The target is tRNA (guanine(26)-N(2))-dimethyltransferase from Poaceae.

Target sequence: MASAPAAAPAVTFQPGRRAPLPPRCTHSERGVSFDPGSAFYRSDSAPGRDLAVLAATLHRRRRPDPSAPFLCLDAMCGSGVRALRYLAQAGADFVWANDASDALHPVIVGNLSRFEPVPPEGQRRWVVSHLDATRLLAERYLRREYFDVIDVDSFGSEAEYIRAAFLALKIGGLLYLTSTDWRSARGYGGKCSLSSYGAYVLPVPYPNEIGLRMLLGGAAREAAMLGFHIKPVFSYYAYHGPIFRAMVQLCHGKEDGISNYGFICHCKSCGQSQTFGFDELGQISCGCANRTVGCHFNHSCRPTLDRSSP

Starting minibinder sequence: MKYKDVFIIIYKDDDGTIKINARRRDKKGKIYEEIVDFKPDEDDEPKFDKIIDFLIEILEEIFE

Co-folded model of the target and the binder:
């Protein structure tokens, strides 16, 4: 099976500030013109896309061979705006734009082809597919077609896609994960949060941080099961979804990726929170005033990458 | 990497102002925070450039 095509020379597209949008382009984001049609698009998600593009750009420049083709995969591309930004702004030599809804085909192709037309020879810098994201990622892995950046922008929980994404990701590559699963972050997920993230979560007064740590912990566990570890690049929370995002780098080596798994306990009496490891189970206590009568604290347990207080 | 963890948080302050906080924790556990105000109107391209410059600066620190 052939790998992704070699990159064509970048086409410079610089519409003037005074140039009108083409008749079929109704939107602009950071200088990129597109038409989302009937696809879901939110302008207040632009900073999340900004972070993806900027991180991808910096990553591309810092690779051991910066001249190698830079390959990106957008697993749930919606209107294609994020795939377009990787192509136009992150220096992607190739973007795979996938969305399970084939009704979006004219939208996605319209946006990508207006920026980078498909040449007659079949050399192209993008492809569109309409597969289940897990099947797509598994097929890329089976064909040994790996990517520098994989973006998984799912509604709900991303947990089901993480392993397949790591399999299709180059070692050293970046995985950008999105979750809107605020119920699990707030402790309302019950058994679902345990099955999805390996974390049984009780309500605490910092659910946004818990949501981000659950995302990182799930990614760390999946990488460890494959013999890898992750390096978190950043975690991102936005109130208007709420949206939880994390970017991680896949690493090969002898690092004890699971050593950062642990627990958070929160005392409802004094509000103090502590982190602890598995070796510390049964040794946890709170120093609040209730200790003069006996130790009282509530326990909220989740796997995280964060270690207990060093 | 320079930091153990990095959290970028977009939130609404008590007075309705939207803010971006880049909270970073170094390997010794010390927390650094840098907060930039963000107004939601789209009438000023230099405001968007300032936010982009801020994000670039943070990401460059992360990749060090």
């Amino acid at each position: 099976m052939a790998s992704a095509p070699a990159a064509a020379p970048a086409v410079t597209f610089q519409p003037g500030r005074r140039a009108p949008l083409p008749p079929r382009c109704t939107h602009s984001e950071r200088g990129v013109s597109f038409d989302p049609g009937s696809a879901f698009y939110r302008s207040d998600s632009a900073p999340g896309r900004d972070l993806a593009v900027l991180a991808a750009t910096l990553h591309r420049r810092r690779r051991p061979d910066p001249s190698a083709p830079f390959l990106c995969l957008d697993a749930m591309c919606g209107s294609g705006v994020r795939a377009l930004r990787y192509l136009a702004q992150a220096g992607a030599d190739f973007v795979w734009a996938n969305d399970a809804s084939d009704a979006l085909h004219p939208v996605i192709v319209g946006n990508l082809s207006r920026f980078e037309p498909v040449p007659p020879e079949g050399q192209r810098r993008w492809v569109v597919s309409h597969l289940d994201a897990t099947r797509l990622l598994a097929e890329r892995y089976l064909r040994r077609e790996y990517f520098d950046v994989i973006d998984v922008d799912s509604f709900g929980s991303e947990a089901e896609y993480i392993r397949a994404a790591f399999l299709a990701l180059k070692i050293g590559g970046l995985l950008y994960l999105t979750s809107t699963d605020w119920r699990s972050a707030r402790g309302y997920g019950g058994k679902c949060s345990l099955s999805s993230y390996g974390a049984y979560v009780l309500p605490v007064p910092y659910p946004n941080e818990i949501g981000l740590r659950m995302l990182l912990g799930g990614a760390a566990r999946e990488a460890a099961m494959l013999g890898f570890h992750i390096k978190p690049v950043f975690s991102y929370y936005a109130y208007h979804g709420p949206i939880f995002r994390a970017m991680v780098q896949l690493c090969h080596g002898k690092e004890d990726g699971i050593s950062n798994y642990g627990f958070i306990c929160h005392c409802k009496s004094c509000g103090q929170s502590q982190t602890f490891g598995f070796d510390e189970l049964g040794q946890i206590s709170c120093g609040c005033a209730n200790r003069t009568v006996g130790c009282h604290f509530n326990h909220s347990c989740r796997p995280t990458l964060d270690r207990s207080s060093p | 990497m320079k930091y153990k963890d990095v959290f970028i948080i977009i939130y609404k302050d008590d007075d309705g102002t939207i803010k971006i906080n880049a909270r970073r924790r170094d390997k010794k556990g010390k927390i650094y925070e840098e907060i930039v105000d963000f107004k939601p109107d789209e009438d000023d391209e230099p405001k968007f450039d300032k936010i982009i410059d801020f994000l670039i600066e943070i990401l460059e620190e992360i990749f060090e």

All structures and effects on binding described here are computed predictions, and none has been measured.

The first variant swaps binder Ile52 to Leu, at a helix position that rests against target Asp50. The predicted verdict is strongly beneficial, and this variant becomes the best design so far. Leu52 keeps Asp50 and also reaches target Arg30. Elsewhere, binder Met1, Phe7 and Ile51 gain contacts with target Val233, Arg213 and Pro47, respectively. Leucine branches farther from the backbone than isoleucine and generally suits helices better, which may help it meet the nonpolar stem of the arginine and settle the binder more closely.

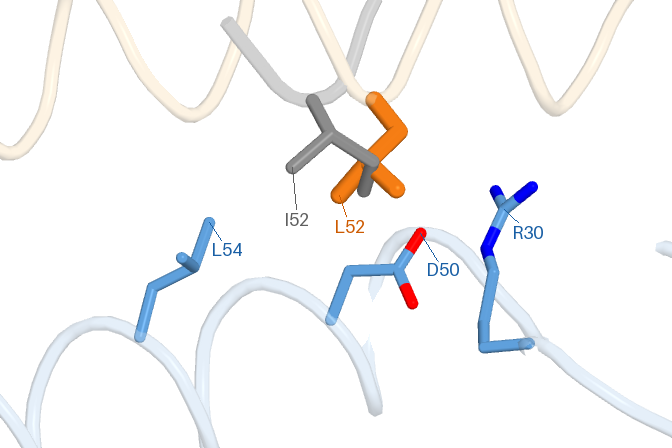
Ile52 to Leu near target Arg30, Asp50 and Leu54, with the old side chain in gray, the new one in orange and target residues in blue. Throughout, dashed lines are the polar contacts of just the one model drawn; only those that persist from model to model count as bonds in the text.

Binder Phe63, at the end of the helix, is swapped to Leu. The phenylalanine lies against target Ala55, Leu58, His59, Arg62 and Val233, and its backbone hydrogen bonds to Arg62. Predicted binding to the target after the swap is greatly reduced, so Phe63 stays. The variant cannot be placed reliably on the target. Leucine is also hydrophobic, but it probably lacks the size and flat face needed to span a site formed by both a target helix and a target strand.

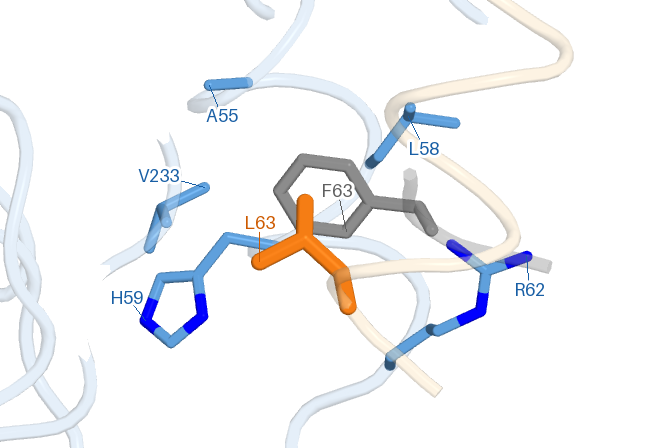
Phe63 to Leu, with target Ala55, Leu58, His59, Arg62 and Val233.

Binder Lys4, early in the first strand, only grazes target Pro232. With Lys4 to Ser, the modelled association seems to deteriorate sharply, and the swap is dropped. Ser4 has no stable partner on the target. Binder Ile9 loses its contact with target Tyr237, Ile10 with Ala238, and Leu52 with Arg30. The lysine's own faint contact does not explain so large an effect, though the distant losses suggest a shift in how the binder sits.

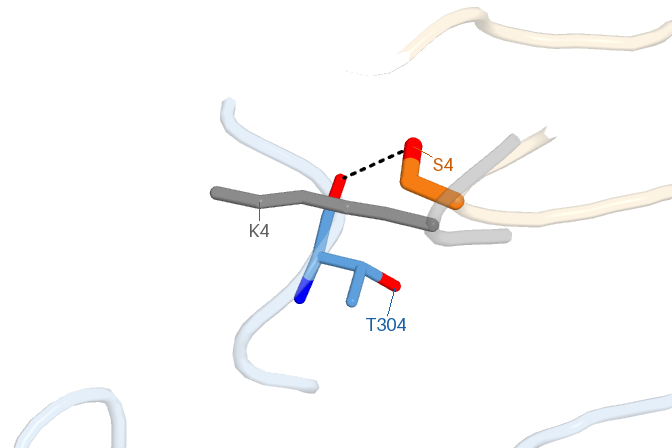
Lys4 to Ser, with target Thr304.

Binder Leu59 is swapped to Val, on the helix face that meets target Leu51, Leu54, Ala55 and Phe234. The computed verdict is beneficial, making this the best design so far. Val59 touches only Leu54 and Ala55, while binder Ile8 picks up target Leu51. Space here may be tight, so that a shorter hydrophobic side chain lets the neighboring strand pack better. A residue can evidently give up contacts of its own and still improve the prediction.

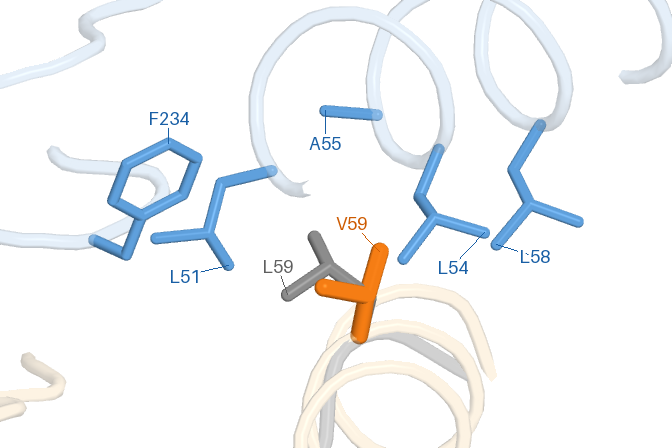
Leu59 to Val, with target Leu51, Leu54, Ala55, Leu58 and Phe234.

In the binder's second strand, Arg25 lies against target Thr304 and hydrogen bonds to it. Predicted binding after Arg25 to Met is essentially unchanged, and Arg25 is retained. The methionine leans on target Pro303 instead. Either the hydrogen bond to this loop is worth little, or the new nonpolar contact makes up for it.

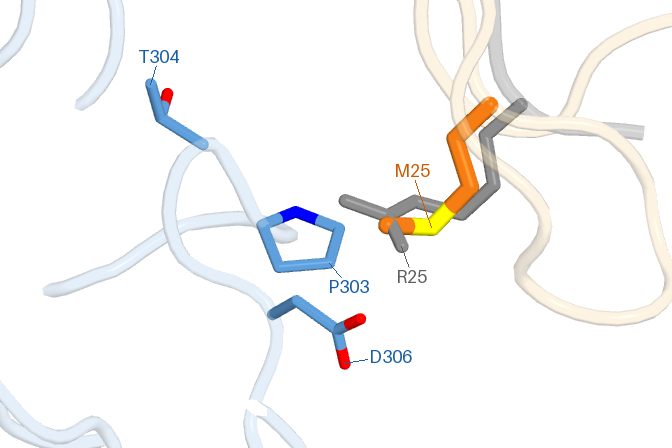
Arg25 to Met, with target Pro303, Thr304 and Asp306.

The next variant combines Val6 to Met, Ile8 to Leu and Arg25 to Lys. Binder Val6 contacts target Phe234 and pairs its backbone with Ser235. Ile8 contacts target Leu51 and Tyr236 and pairs with Ser235 and Tyr237, while Arg25 bonds to Thr304. With these swaps, the predicted association seems to deteriorate severely, and none is kept. No dependable bound arrangement emerges. Valine and isoleucine branch next to the backbone and favor strands, so replacing both may weaken the pairing with the target, although the three effects cannot be separated.

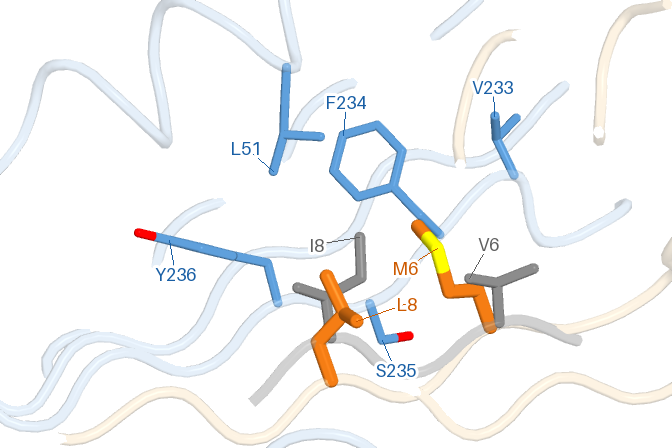
Ile8 to Leu and Val6 to Met, laid onto the earlier design's pose, with target Leu51, Val233, Phe234, Ser235 and Tyr236.

Binder Ile56, a helix residue resting on target Leu54, is swapped to Leu. The predicted verdict is detrimental, and the best design so far stands. Leu56 still meets Leu54 and binder Ile62 gains target Phe234, but binder Phe48 loses its backbone hydrogen bond to target Arg30. The altered shape may nudge the helix. The same exchange helps at position 52, so local fit probably matters more than leucine's general preference for helices.

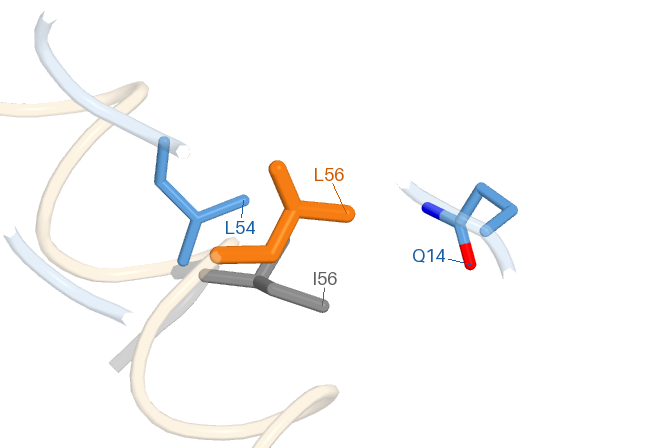
Ile56 to Leu, with target Gln14 and Leu54.

Tyr11 to Asn, Ile31 to Leu and Phe48 to Tyr are made together. Binder Tyr11 in the first strand skims target Tyr239, Ile31 in the third strand skims Asp306, and Phe48 in the helix has the backbone bond to Arg30. Computed binding after these swaps is about the same, and they are not carried forward. Asn11 brushes target Tyr237 and Tyr239, Leu31 has no lasting contact, and Tyr48 only brushes Arg30. Binder Asp5 gains target Thr304 and Phe7 gains Glu209 and Leu216, while Ile51 loses Pro47. These peripheral positions may be tolerant, or gains and losses may cancel.

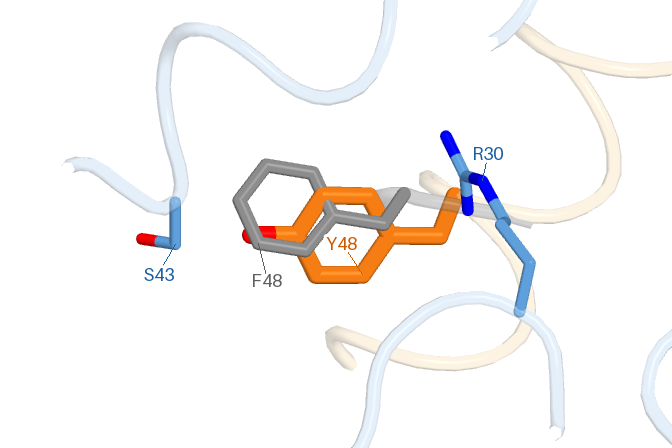
Phe48 to Tyr, with target Arg30 and Ser43.

Binder Ile51 sits in the helix against target Pro47. With Ile51 to Phe, the modelled association seems to hold, and without a gain the isoleucine stays. The ring finds no steady contact, and the backbone bond from binder Phe48 to target Arg30 disappears. Neither this bond nor the proline contact at position 51 appears essential by itself.

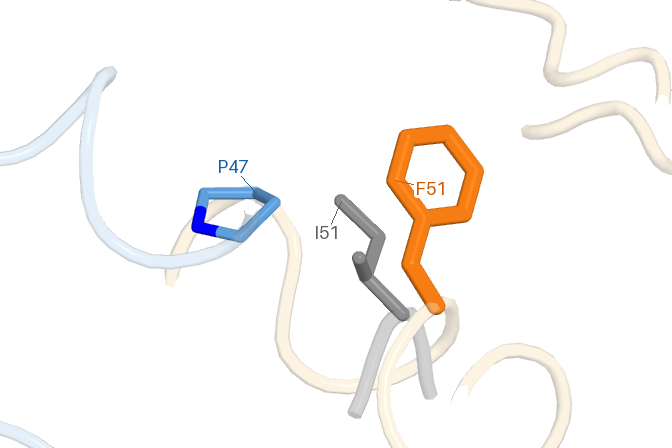
Ile51 to Phe, with target Pro47.

Binder Ile8 is swapped to Phe alone. The isoleucine lies in the paired strand, bonded through its backbone to target Ser235 and Tyr237, with its side chain against Leu51 and Tyr236. The predicted verdict is strongly detrimental, and the swap is discarded. The binder no longer has a well-defined position on the target. A rigid ring may be too bulky between the target's helix and strand. The poor result of the variant containing Leu8 is also consistent with a need for isoleucine's particular shape.

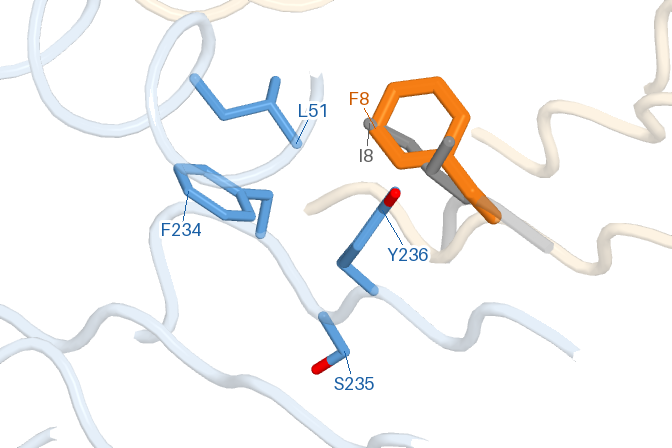
Ile8 to Phe, laid onto the earlier design's pose, with target Leu51, Phe234, Ser235 and Tyr236.

Binder Ile56, the helix partner of target Leu54, is next swapped to Met. Predicted binding after the swap is reduced, so Ile56 remains. Met56 keeps Leu54 and binder Phe7 gains target Leu216, but the Phe48 bond to target Arg30 is again lost. That bond is unlikely to be the whole explanation, since the Phe51 variant loses it at no clear cost. Both leucine and methionine lack isoleucine's branch near the backbone, which may give the better fit against Leu54.

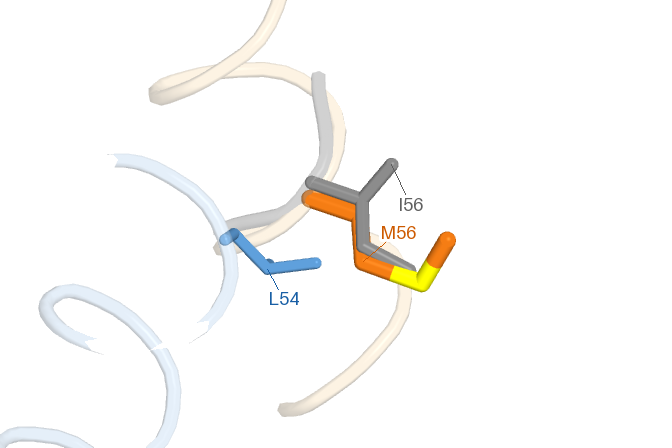
Ile56 to Met, with target Leu54.

Another variant combines Ile31 to Val, Leu55 to Ile and Ile62 to Val. In the binder's helix, Leu55 contacts target Pro47 and Leu51, and Ile62 lightly touches Val233 and Phe234. Ile31 just reaches target Asp306. With these swaps, the computed association seems to deteriorate greatly, and all are dropped. Ile55 keeps only Leu51, Val62 rests on Val233, and Val31 has no steady partner. Binder Ile8, Phe48 and Ile51 lose target Leu51, Arg30 and Pro47, respectively, despite new contacts from binder Phe7, Ile9 and Leu52. Disturbed packing around position 55 is a plausible cause, but no variant isolates it.

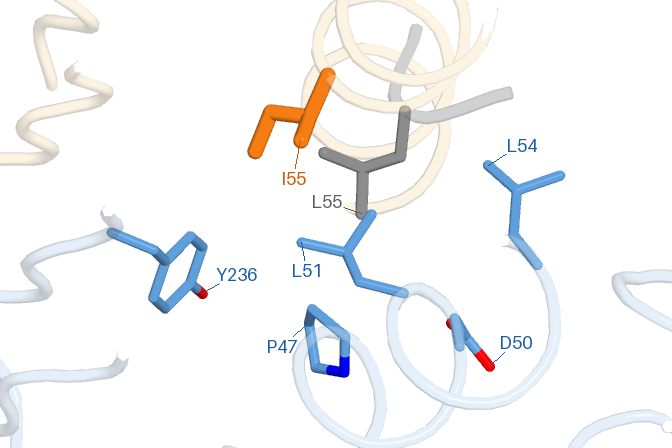
Leu55 to Ile, with target Pro47, Asp50, Leu51, Leu54 and Tyr236.

Ile10 to Val, Ile18 to Leu and Phe48 to Lys are introduced together. Binder Ile10 contacts target Tyr236, Ala238 and Tyr239 and pairs its backbone with Tyr237 and Tyr239. Ile18, in the second strand, grazes Tyr239, and Phe48 bonds to target Arg30. The predicted verdict is beneficial, and all three enter the best design so far. Val10 preserves the isoleucine's contacts, and Lys48 keeps the backbone bond, which needs no aromatic ring. Leu18 now packs against Tyr239 and binder Lys12 gains a hydrogen bond to it, while Arg25 stops packing against target Thr304. Closer engagement of Tyr239 may explain the gain, but no single swap can be credited.

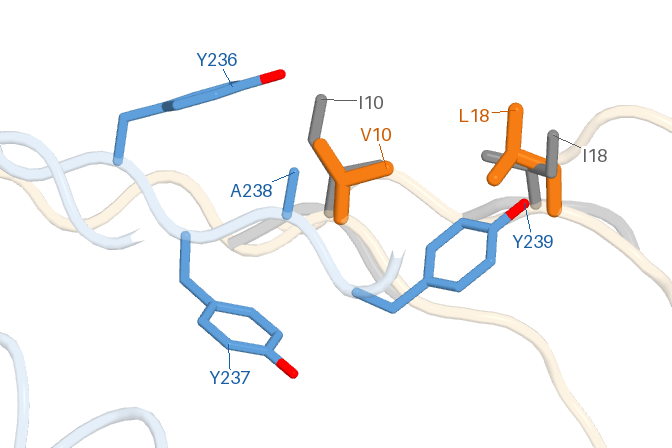
Ile10 to Val and Ile18 to Leu, with target Tyr236, Tyr237, Ala238 and Tyr239.

The next swaps are Met1 to Asp, Val6 to Trp and Val59 to Trp. Binder Met1, in the terminal loop, touches target Val233. Val6 contacts target Phe234 and pairs with Ser235, and Val59 meets Leu54 and Ala55. Modelled binding after these swaps is greatly reduced, and none is retained. The variant yields no trustworthy complex. Tryptophans probably overfill spaces suited to valine, in keeping with the benefit of shortening residue 59, and aspartate is a poor partner for Val233. Their separate shares are unknown.

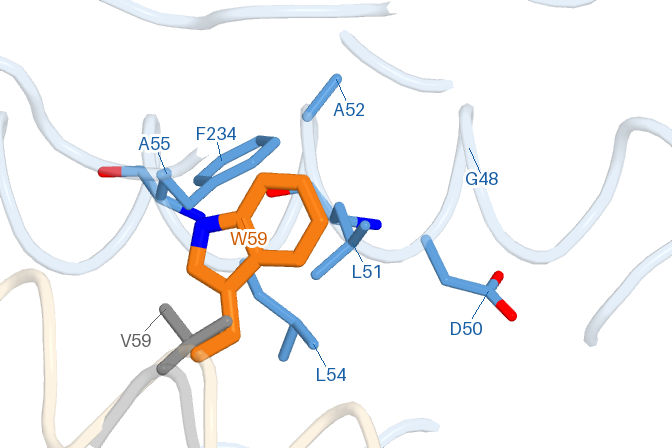
Val59 to Trp, laid onto the earlier design's pose, with target Gly48, Asp50, Leu51, Ala52, Leu54, Ala55 and Phe234.

Binder Phe63 again fills the site made by target Ala55, Leu58, His59, Arg62 and Val233, with its backbone bonded to Arg62. With Phe63 to Pro, the predicted association seems to deteriorate sharply, and Phe63 is kept. As with leucine, the binder's placement becomes uncertain. Proline removes the broad aromatic surface and may also distort the end of the helix.

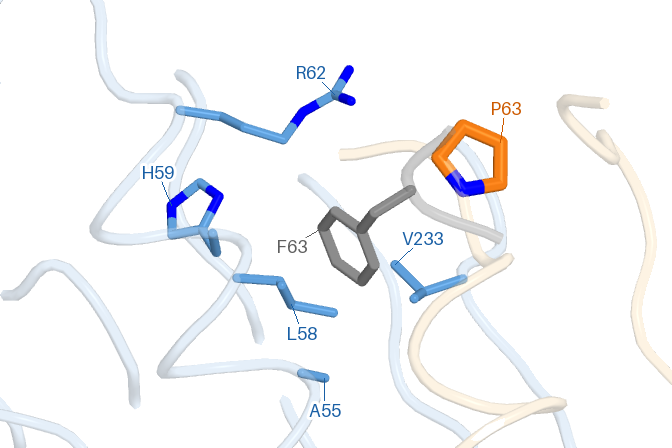
Phe63 to Pro, laid onto the earlier design's pose, with target Ala55, Leu58, His59, Arg62 and Val233.

Arg25 to His, Ile62 to Glu and Phe63 to Trp form another variant. Binder Arg25 now lies near the like charges of target Arg213 and Arg302, Ile62 rests on target Val233, and Phe63 occupies its usual site. The computed verdict is detrimental, leaving the best design so far in place. Trp63 retains all the phenylalanine's contacts, which supports a preference for an aromatic ring. His25 only grazes target Arg213 and Thr304, Glu62 only grazes Pro232 and Val233, and binder Val59 loses target Ala55. The loss could come from placing a charge beside Val233 or from the larger ring displacing the helix.

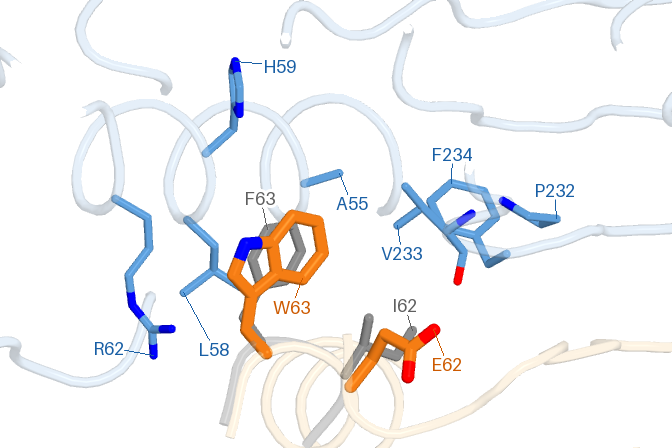
Phe63 to Trp and Ile62 to Glu, with target Ala55, Leu58, His59, Arg62, Pro232, Val233 and Phe234.

Binder Asp5, in the first strand, lies against target Thr304. Predicted binding after Asp5 to Ser is effectively unchanged, and Asp5 stays. Ser5 makes no persistent contact, binder Phe7 gains target Leu216, and Ile51 loses Pro47. As at position 25, contact with Thr304 seems dispensable.

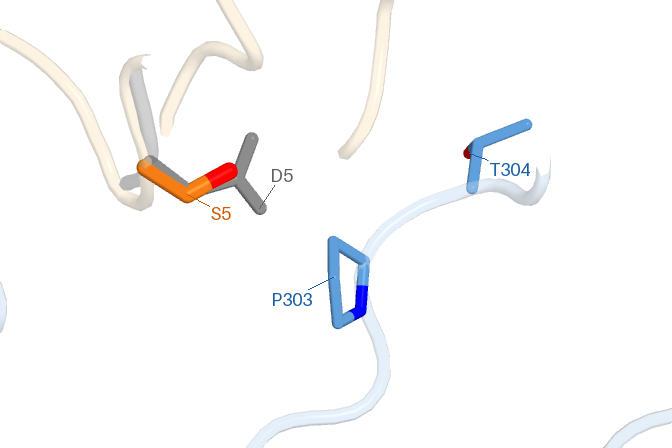
Asp5 to Ser, with target Pro303 and Thr304.

The best design overall carries Ile10 to Val, Ile18 to Leu, Phe48 to Lys, Ile52 to Leu and Leu59 to Val. It is predicted to bind far better than the starting design, with a confidently modelled interface.

Final sequence: MKYKDVFIIVYKDDDGTLKINARRRDKKGKIYEEIVDFKPDEDDEPKKDKILDFLIEIVEEIFE

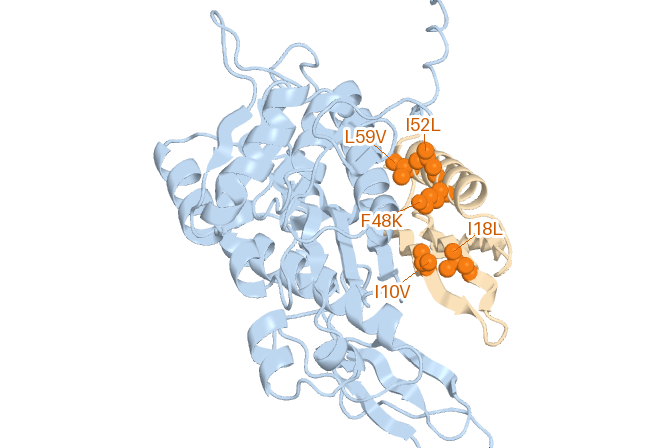
The final complex, with the target in pale blue, the binder in pale orange and the side chains that differ from the start as orange spheres.

The predictions favor a binder strand paired with target Ser235, Tyr237 and Tyr239, carrying compact, branched hydrophobic residues: Val6, Ile8 and Val10. Binder Phe7 covers target Glu209, Leu212 and Arg213, and Arg23 forms a salt bridge with Glu209, though neither position is varied. Binder Lys12 and Leu18 engage target Tyr239.

Along the binder's helix, the predictions favor closely fitted hydrophobic side chains: Leu52 against target Phe13, Arg30 and Asp50, Leu55 against Pro47 and Leu51, Ile56 against Leu54, and the small Val59 against Leu54 and Ala55. Position 63 appears to need an aromatic ring, with phenylalanine the best supported. Binder positions 5, 25, 48 and 51 appear more tolerant.

The predictions disfavor phenylalanine at binder position 8, leucine or methionine at 56, leucine or proline at 63, and serine in place of Lys4. On the weaker evidence of combined swaps, they also argue against larger residues at 6, tryptophan at 59, isoleucine at 55, and acidic residues at 1 or 62 beside target Val233.